The target is the gamma subunit of a bacterial sarcosine oxidase.

Target sequence: MNQPRHDPSRHDPPRHDPLGHLALAAKRNDNTDSAGVTMRALPYRPSLILRGESDDTAFLEGCRKALGIDVPLAPGHVAGGDDFTALWLGPSEWLILGRNGRDRLAENLAGCHHALIDNGDGQQVIALSGARAGAVLSKLCPLDLGGPEMDPGRCARSVLAGIGVTIWRGDTGAFQMHVGRSFADYAWRIIADAGLEYGIVAILEDAGSDR

Starting minibinder: GKGKSKSKKPLVLVVFSPSGFDHDEFLKQLEEFLEKVKKMEQSESMKKLIKEVEKQIERVKKNKGENSPEFYREVLRELLDAFYDFVLEILKKN

Predicted structure:
């Protein structure tokens, strides 16, 4: 199998976007088009911060062995696989989502310069979509949501009304806000408050429900 | 479905739309939501949500003809808060 080992395309199709299935679910509801925004509470995701040298081939190979994916090397890019997703946060820093990543990374990176920072409770995730989603986030976040750095498929670390957030924009334009679990209630309420003037649909879908 | 029991994470579609602050349409949306959640498993968190929805339905009924966009926004805010409290209880158990 001839796989490129360092092909972190900066605008690859979002086949690694974990929001792809949620975008389809959002479109199942006829009423979502009548409101300015749709808010979804998504399941908690275990997470950690990975640091290491992006030009260290042993580090990159260790990450590949541990995670089954190549961590993204282009700014604001995301890579995902069956068990893990890696979001580029900076020149030597990634947010790793998935279970058991710490032990796998520690084992495979033992001989490499690296750091693993445990976030404790992981990330609570709030998805925001709809025609006014950008307007809502612009009230709360200094990030340039209309610029190329937040094109579909891109991610960025920022703040959301004073709390730390990592924002990932899916290929349908939906925004996924990853916040520390202890801040999730605050984040939900400030997003909801900012969206009231546009109309809000709030959704909790039963994962695995069979209709 | 999951085994013999209903889903641990009930599927709940919540629709709150301020467009066309028509009293009858807004009330219809609330009553449809109430009907959906009453058919689901009645945990303590679900009972709390239902009670809040019933409270807001009564507020909307009492205010026909007097309601402003600000009233509907406040009703929506309180419903969204109650909905997320329910979501948090569901997610905490998992």
């Amino acid at each position: 199998m001839n796989q490129p080992r360092h092909d972190p395309s900066r605008h690859d199709p979002p086949r690694h976007d974990p929001l792809g299935h949620l975008a389809l679910a959002a479109k199942r509801n006829d009423n979502t088009d009548s409101a300015g925004v749709t808010m979804r509470a998504l399941p908690y995701r275990p997470s950690l911060i990975l640091r290491g040298e992006s030009d260290d081939t042993a580090f990159l190979e260790g990450c590949r062995k541990a995670l089954g994916i190549d961590v993204p090397l282009a700014p604001g890019h995301v890579a995902g696989g069956d068990d893990f997703t890696a979001l580029w946060l900076g020149p030597s820093e990634w947010l790793i989502l998935g279970r058991n990543g710490r032990d796998r990374l520690a084992e495979n990176l033992a001989g490499c310069h690296h750091a693993l920072i445990d976030n404790g409770d992981g990330q609570q995730v709030i998805a925001l979509s709809g025609a006014r989603a950008g307007a809502v986030l612009s009230k709360l976040c200094p990030l340039d949501l209309g610029g190329p750095e937040m094109d579909p498929g891109r991610c960025a670390r920022s703040v959301l009304a004073g709390i730390g957030v990592t924002i990932w924009r899916g290929d349908t334009g939906a925004f996924q806000m990853h916040v520390g679990r202890s801040f999730a209630d605050y984040a939900w309420r400030i997003i909801a408050d900012a969206g009231l003037e546009y109309g809000i649909v709030a959704i909790l879908e039963d994962a695995g429900s069979d209709r | 479905g999951k085994g013999k029991s209903k889903s641990k994470k009930p599927l709940v579609l919540v629709v709150f739309s301020p467009s066309g602050f028509d009293h009858d349409e807004f009330l219809k949306q609330l009553e449809e939501f109430l009907e959906k959640v009453k058919k689901m498993e009645q945990s303590e968190s679900m009972k709390k949500l239902i009670k809040e929805v019933e409270k807001q339905i009564e507020r909307v009924k009492k205010n026909k003809g007097e309601n402003s966009p600000e009233f509907y926004r406040e009703v929506l805010r309180e419903l969204l808060d109650a909905f997320y409290d329910f979501v948090l209880e569901i997610l905490k158990k998992n």

All structures and effects here come from comparing predicted interfaces, and none was measured.

Trial 1 made the swap V15T in the binder's first strand, and the modelled interface improved. Valine had only grazed target V201. With threonine the pose shifted, and the residue paired its backbone with that of target I200, with further hydrogen bonding to the I200 main chain. Threonine keeps the branched shape that suits a strand and adds a hydroxyl, which probably helps beside exposed backbone. Elsewhere, binder K8 came against target D206 and binder S17 hydrogen-bonded to the backbone of target E197, while binder P18 left target Y198. This design became the running best.

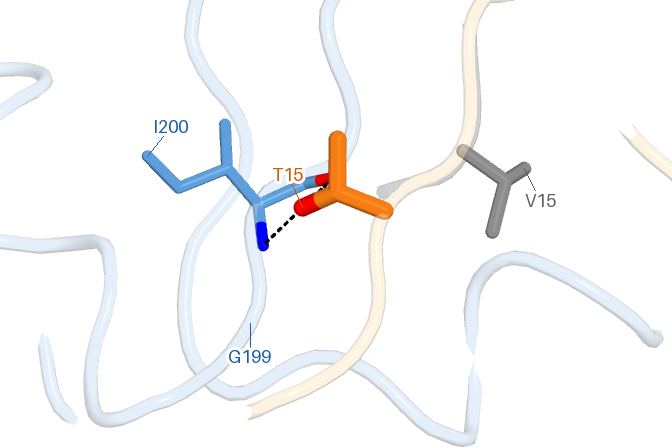
V15T beside target G199 and I200, with the old binder laid onto the new pose, the old side chain gray, the new one orange and the target's residues blue. Dashes in these pictures mark polar contacts in a single prediction; the description keeps to bonds found in a majority of the models.

Trial 2 combined R77H, L80P, F83S and L91K in the binder's third helix, and predicted affinity decreased sharply. R77 had been only in light contact, but the others had lain against hydrophobic target residues: L80 against I200, F83 against A202, I203 and L204, and L91 against A41, L42 and P43. The variant could not be placed reliably, so its contacts are unknown. A proline inside a helix, the loss of an aromatic ring and a charge on a nonpolar patch are all plausible causes, and this trial cannot separate them. The swaps were dropped.

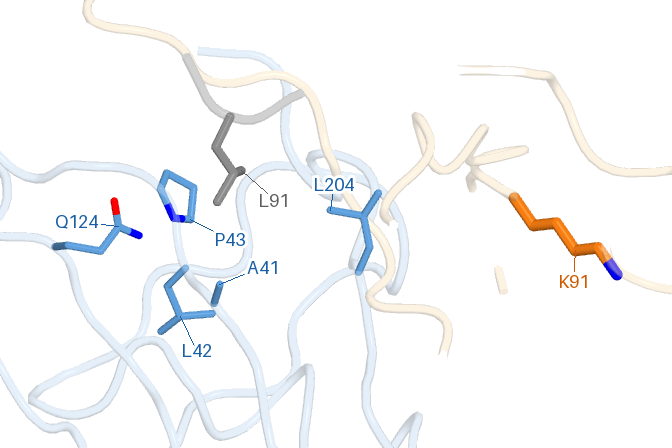
L91K with target A41, L42, P43, Q124 and L204, the variant laid onto the earlier design's pose.

Trial 3 introduced L88K in the same helix, and predicted affinity increased greatly. Leucine had sat at the fringe of target Q124 and D185, polar neighbors with little to offer a hydrophobic side chain. Lysine lay along D185 and formed a salt bridge with it. Since this was the only swap, matching a positive charge to that aspartate is the likely source of the gain. K88 joined T15 in the running best.

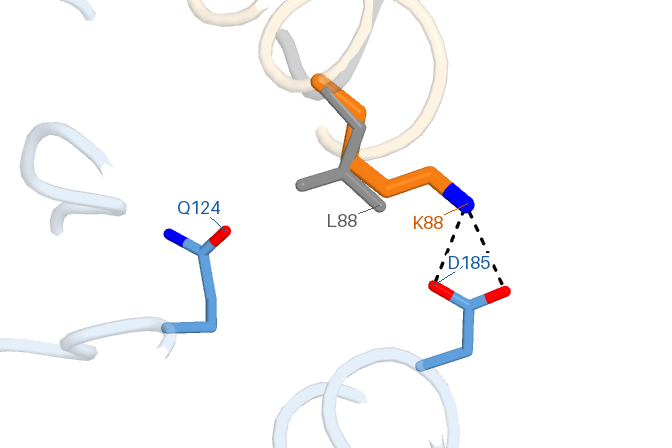
L88K next to target Q124 and D185.

In trial 4, L11F in the first strand was computed to be strongly unfavorable. Leucine had been hydrogen-bonded to target L204, backbone to backbone. Phenylalanine leaned on L204, but that bond was gone and the pose moved. Binder P10 and V12 came away from target E205 and I203, respectively, and binder K8 lost its salt bridge to target D206. The larger ring seems to have upset the alignment of a whole stretch of chain, so L11 stayed.

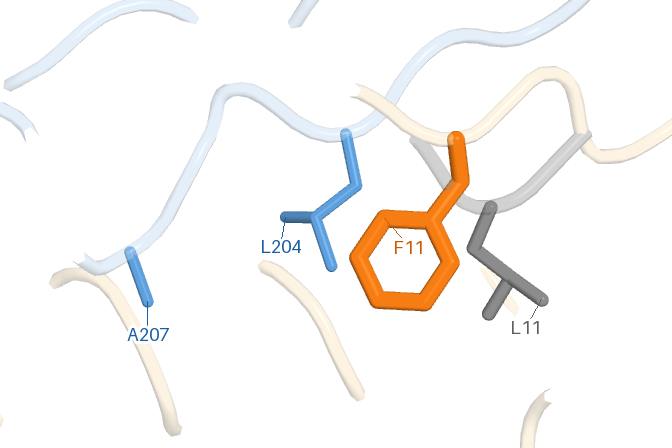
L11F with target L204 and A207.

Trial 5 tested Y84L in the third helix, and the modelled interface deteriorated badly. Tyrosine had spanned target A41, A184, D185 and W188. Leucine reached D185 and W188 but neither alanine, and binder L91 also lost touch with target A41. This part of the target appears to need the reach and broad face of an aromatic ring, which a smaller hydrophobic side chain cannot supply. The running best kept Y84.

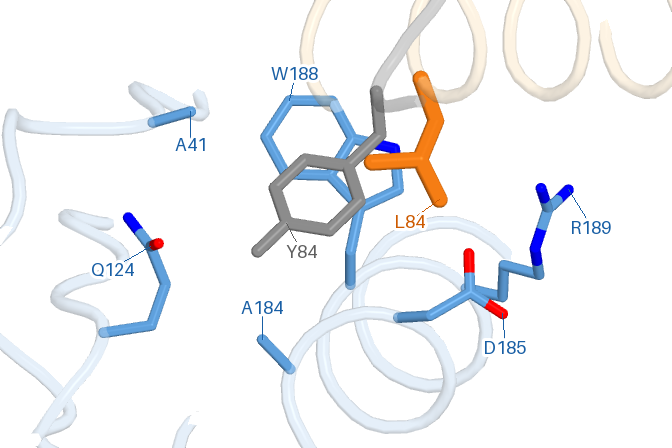
Y84L among target A41, Q124, A184, D185, W188 and R189.

Trial 6, N94Q at the binder's C-terminus, left predicted affinity essentially unchanged. Asparagine had no lasting contact with the target, and the longer glutamine only brushed target P43 and A207. The salt bridge from binder K8 to target D206 disappeared, as did the contact of binder M40 with target A207, which suggests that neither matters much. It also makes that salt bridge a poor explanation for trial 4. The swap was not carried forward.

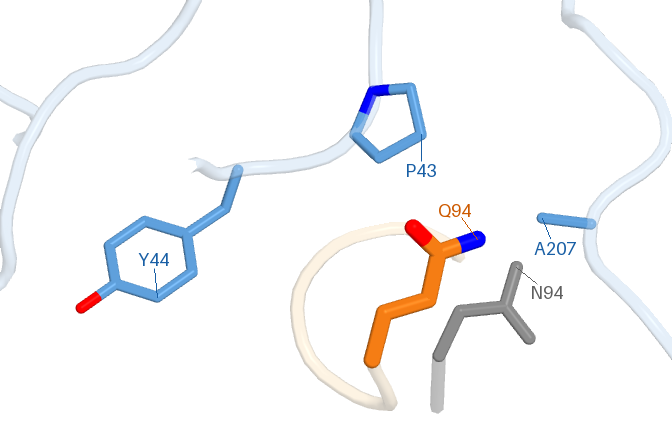
N94Q near target P43, Y44 and A207.

With K51A in the second helix, trial 7 left the modelled interface about as it was. Neither lysine nor alanine made a persistent contact with the target. Alanine is comfortable in a helix, so shortening a side chain away from the interface presumably disturbed little. The running best did not change.

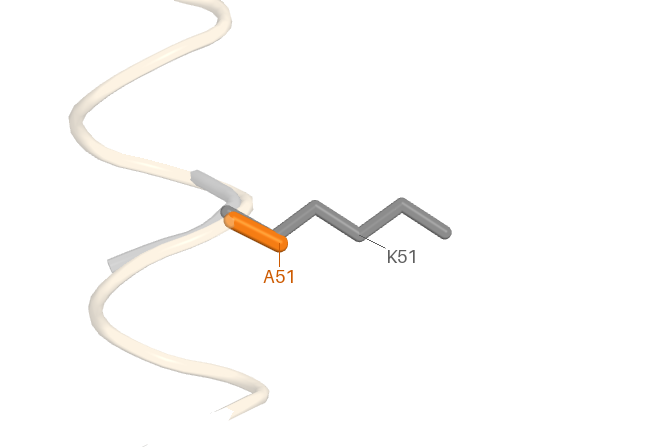
K51A on the binder, with no target residue near enough to be drawn.

Trial 8 brought together the loop swaps K8H, P10Y and S17H with L80M in the third helix, and the set was computed to be highly unfavorable. H8 scarcely reached target D206, where lysine had made a salt bridge. Y10 rested on target E205 as proline had, and H17 touched target E197 without serine's hydrogen bond to its backbone. M80 kept leucine's backbone hydrogen bond to target W188 and its contact with I200, and also spread against M39, W188, A192 and A202 of the target. The pose shifted as well. The lost polar interactions or crowding around M80 could be responsible, but no single swap can be blamed, and the wider hydrophobic contact did not rescue the set. None was kept.

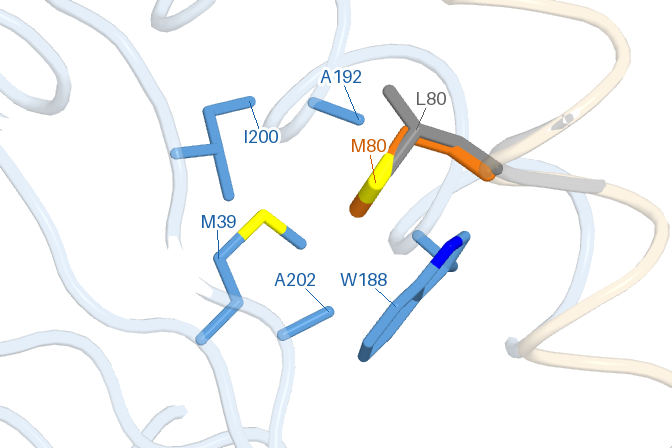
L80M with target M39, W188, A192, I200 and A202, the old binder laid onto the new pose.

Trial 9 made S5T in the N-terminal loop, L11F in the strand, and L76S and R77M in the third helix, and predicted affinity decreased. Position 5 stayed clear of the target, and S76 still touched target L196, though serine offers less nonpolar surface than leucine. M77 gave up the salt bridge to target D193 and instead lay across target R189, A192, D193 and L196. The pose moved, with binder V12 sliding from target I203 to V201. This time F11 contacted target L204 and also kept the backbone hydrogen bond. That may be why the drop was smaller than in trial 4, although the accompanying swaps blur the comparison. The set was discarded.

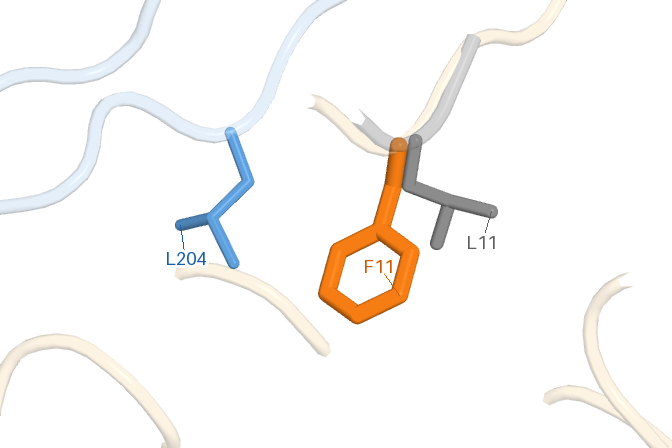
L11F against target L204, with the old binder laid onto the new pose.

In trial 10, the loop swaps P10Y and P18I came with R77Y and Y84W in the third helix, and the modelled interface deteriorated severely. Y10 stayed on target E205, I18 met target L196 where proline had met E197, and Y77 traded the salt bridge with target D193 for contact with R189. W84 kept all of tyrosine's partners, reached target Q124 and hydrogen-bonded to target D185. In the altered pose, binder K8 left target D206 and binder S17 lost its hydrogen bond to target E197. Tryptophan looked well accommodated locally, so the cost may lie in the lost polar contacts, but its own effect was not isolated. The running best stood.

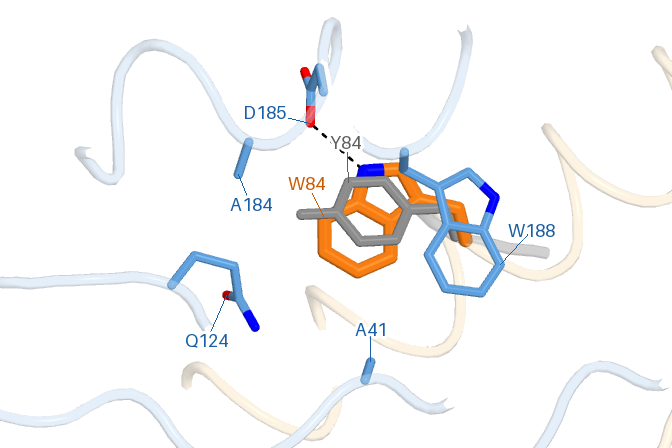
Y84W among target A41, Q124, A184, D185 and W188.

Trial 11 placed F86P in the third helix, and predicted affinity decreased steeply. Both residues touched target L204, so the local contact explains little. Proline lacks the amide hydrogen that a helix needs, and it probably distorted this one. Consistent with that, the pose changed and distant contacts went, including binder L76 on target L196 and the hydrogen bond from binder S17 to target E197. New ones, such as binder F16 on target A35 and binder L80 on target A192, did not compensate. F86 was retained.

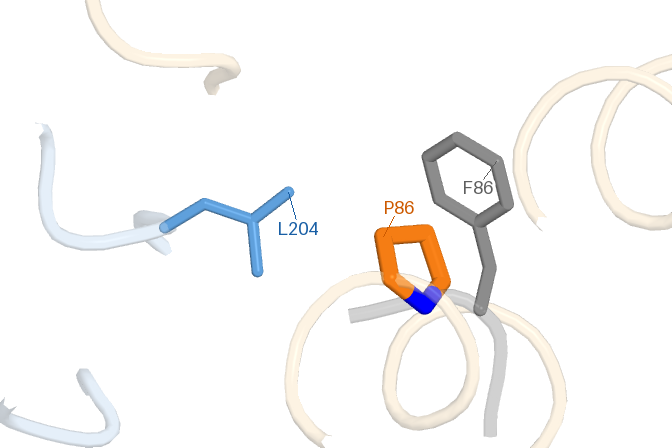
F86P beside target L204.

Trial 12 changed the first strand with V12R and V14K and the following loop with F16P and S17N, and the combination was computed to be favorable. R12 kept valine's contact with target I203 and extended to V201, and K14 stayed on target V201. The long aliphatic stems of arginine and lysine can cover hydrophobic residues while their charges remain in water. P16, like phenylalanine, made only glancing contact. N17 preserved the hydrogen bond to the backbone of target E197 and also nestled against that residue. Binder P18 gained contact with target L196, while binder Y84 lost target A184. The credit belongs to the group, and all four swaps entered the running best.

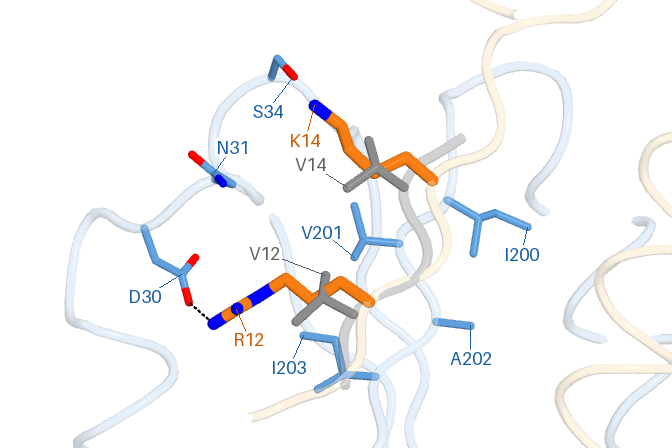
V12R and V14K with target D30, N31, S34 and I200 through I203.

Trial 13 joined the loop swaps S5D and P16N to F83E and K88R in the third helix, and the modelled interface deteriorated drastically. No trustworthy arrangement of the complex emerged, leaving only the old contacts to reason from. S5 had been off the target, P16 had hardly met it, and K88 had paired with target D185, as arginine could in principle. F83E is the natural suspect, because it puts a carboxylate where a ring had covered target A202, I203 and L204. Trial 2 also replaced F83 and gave no reliable pose, but neither trial changed it alone. These swaps were set aside.

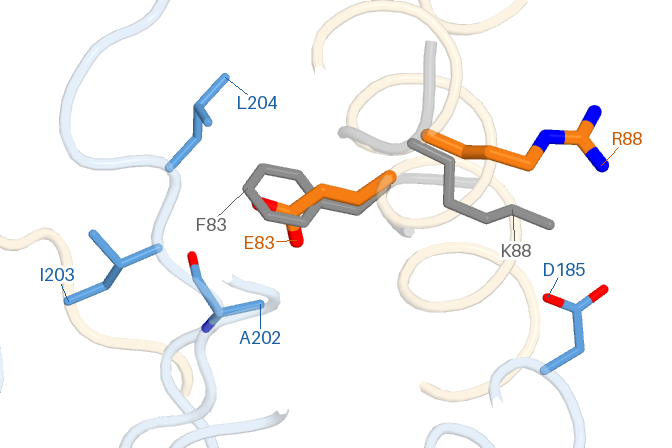
F83E and K88R with target D185, A202, I203 and L204, the variant laid onto the earlier design's pose.

Trial 14 tested T15W in the first strand, and predicted affinity decreased by a wide margin. Tryptophan lay against target L196 and I200, but threonine's hydrogen bonds to the I200 backbone were lost. The pose shifted, and binder N17 no longer sat against target E197. Of valine, threonine and tryptophan, only threonine supported backbone pairing here, and it fared best, which suggests that the pairing is worth more than added hydrophobic bulk. T15 stayed.

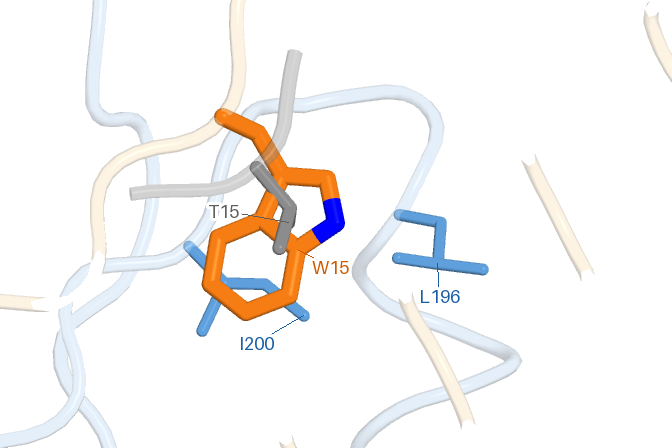
T15W next to target L196 and I200.

Trial 15 made R77K in the third helix, and the swap was computed to be roughly neutral. Lysine kept the salt bridge to target D193 and added a contact with target L196. Either positive residue therefore seems to serve. Histidine, methionine and tyrosine at this position had appeared only in poorer designs, though always alongside other swaps. The running best kept R77.

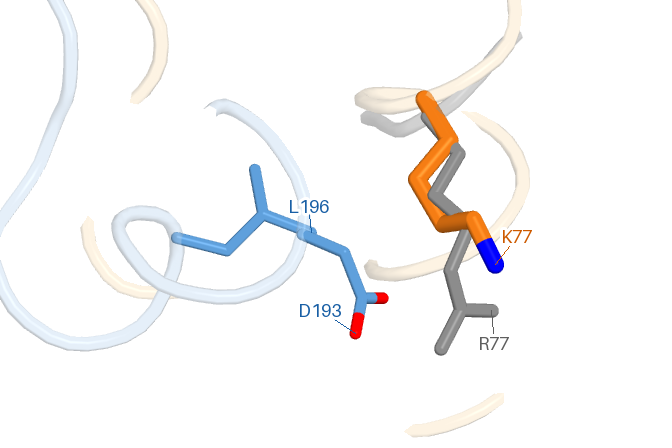
R77K with target D193 and L196.

The best design overall came from trial 12 and carried V12R, V14K, V15T, F16P, S17N and L88K. Its interface was modelled with confidence, and its predicted affinity was far above that of the starting design.

Final minibinder: GKGKSKSKKPLRLKTPNPSGFDHDEFLKQLEEFLEKVKKMEQSESMKKLIKEVEKQIERVKKNKGENSPEFYREVLRELLDAFYDFVKEILKKN

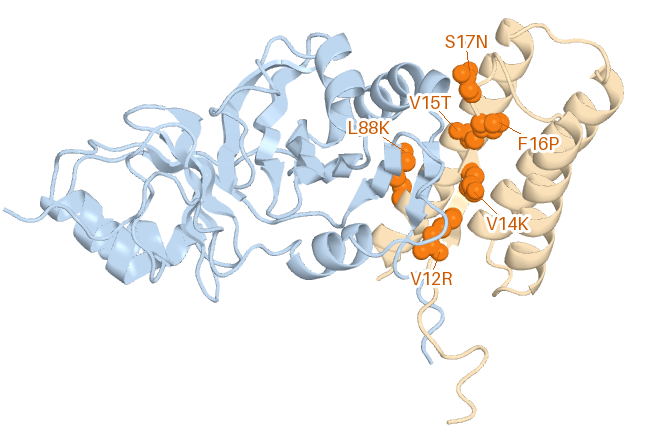
The whole final complex, with the target pale blue, the binder pale orange and the side chains that differ from the start as orange spheres.

The predictions favor a binder that pairs a strand with the target's I200 to L204 strand and lays a helix alongside. Binder L11, L13 and T15 make backbone hydrogen bonds to target L204, A202 and I200, respectively, and N17 continues the run onto the backbone of target E197. Threonine was preferred at position 15 and leucine at 11, while positions 12 and 14 accepted long, positively charged side chains.

On the helix, the predictions favor hydrophobic side chains at binder L76, L80, F83, F86, V87, I90 and L91, which cover target L196, the target strand and the A41 to P43 patch, though most were not tested singly. Position 84 did much better with tyrosine than leucine against target A41 and W188. Complementary charges border this face: binder K88 pairs with target D185, binder R73 and R77 (or K77) with target D193, and binder D81 with target R189. Of these, K88 has the clearest support.

The predictions argue against bulky aromatics at binder positions 11 and 15, proline within the third helix and, less certainly, polar residues at 83 or loss of the positive charge at 77. Extra side-chain contact repeatedly failed to pay when it came with a shifted pose and the loss of hydrogen bonds to the target's backbone.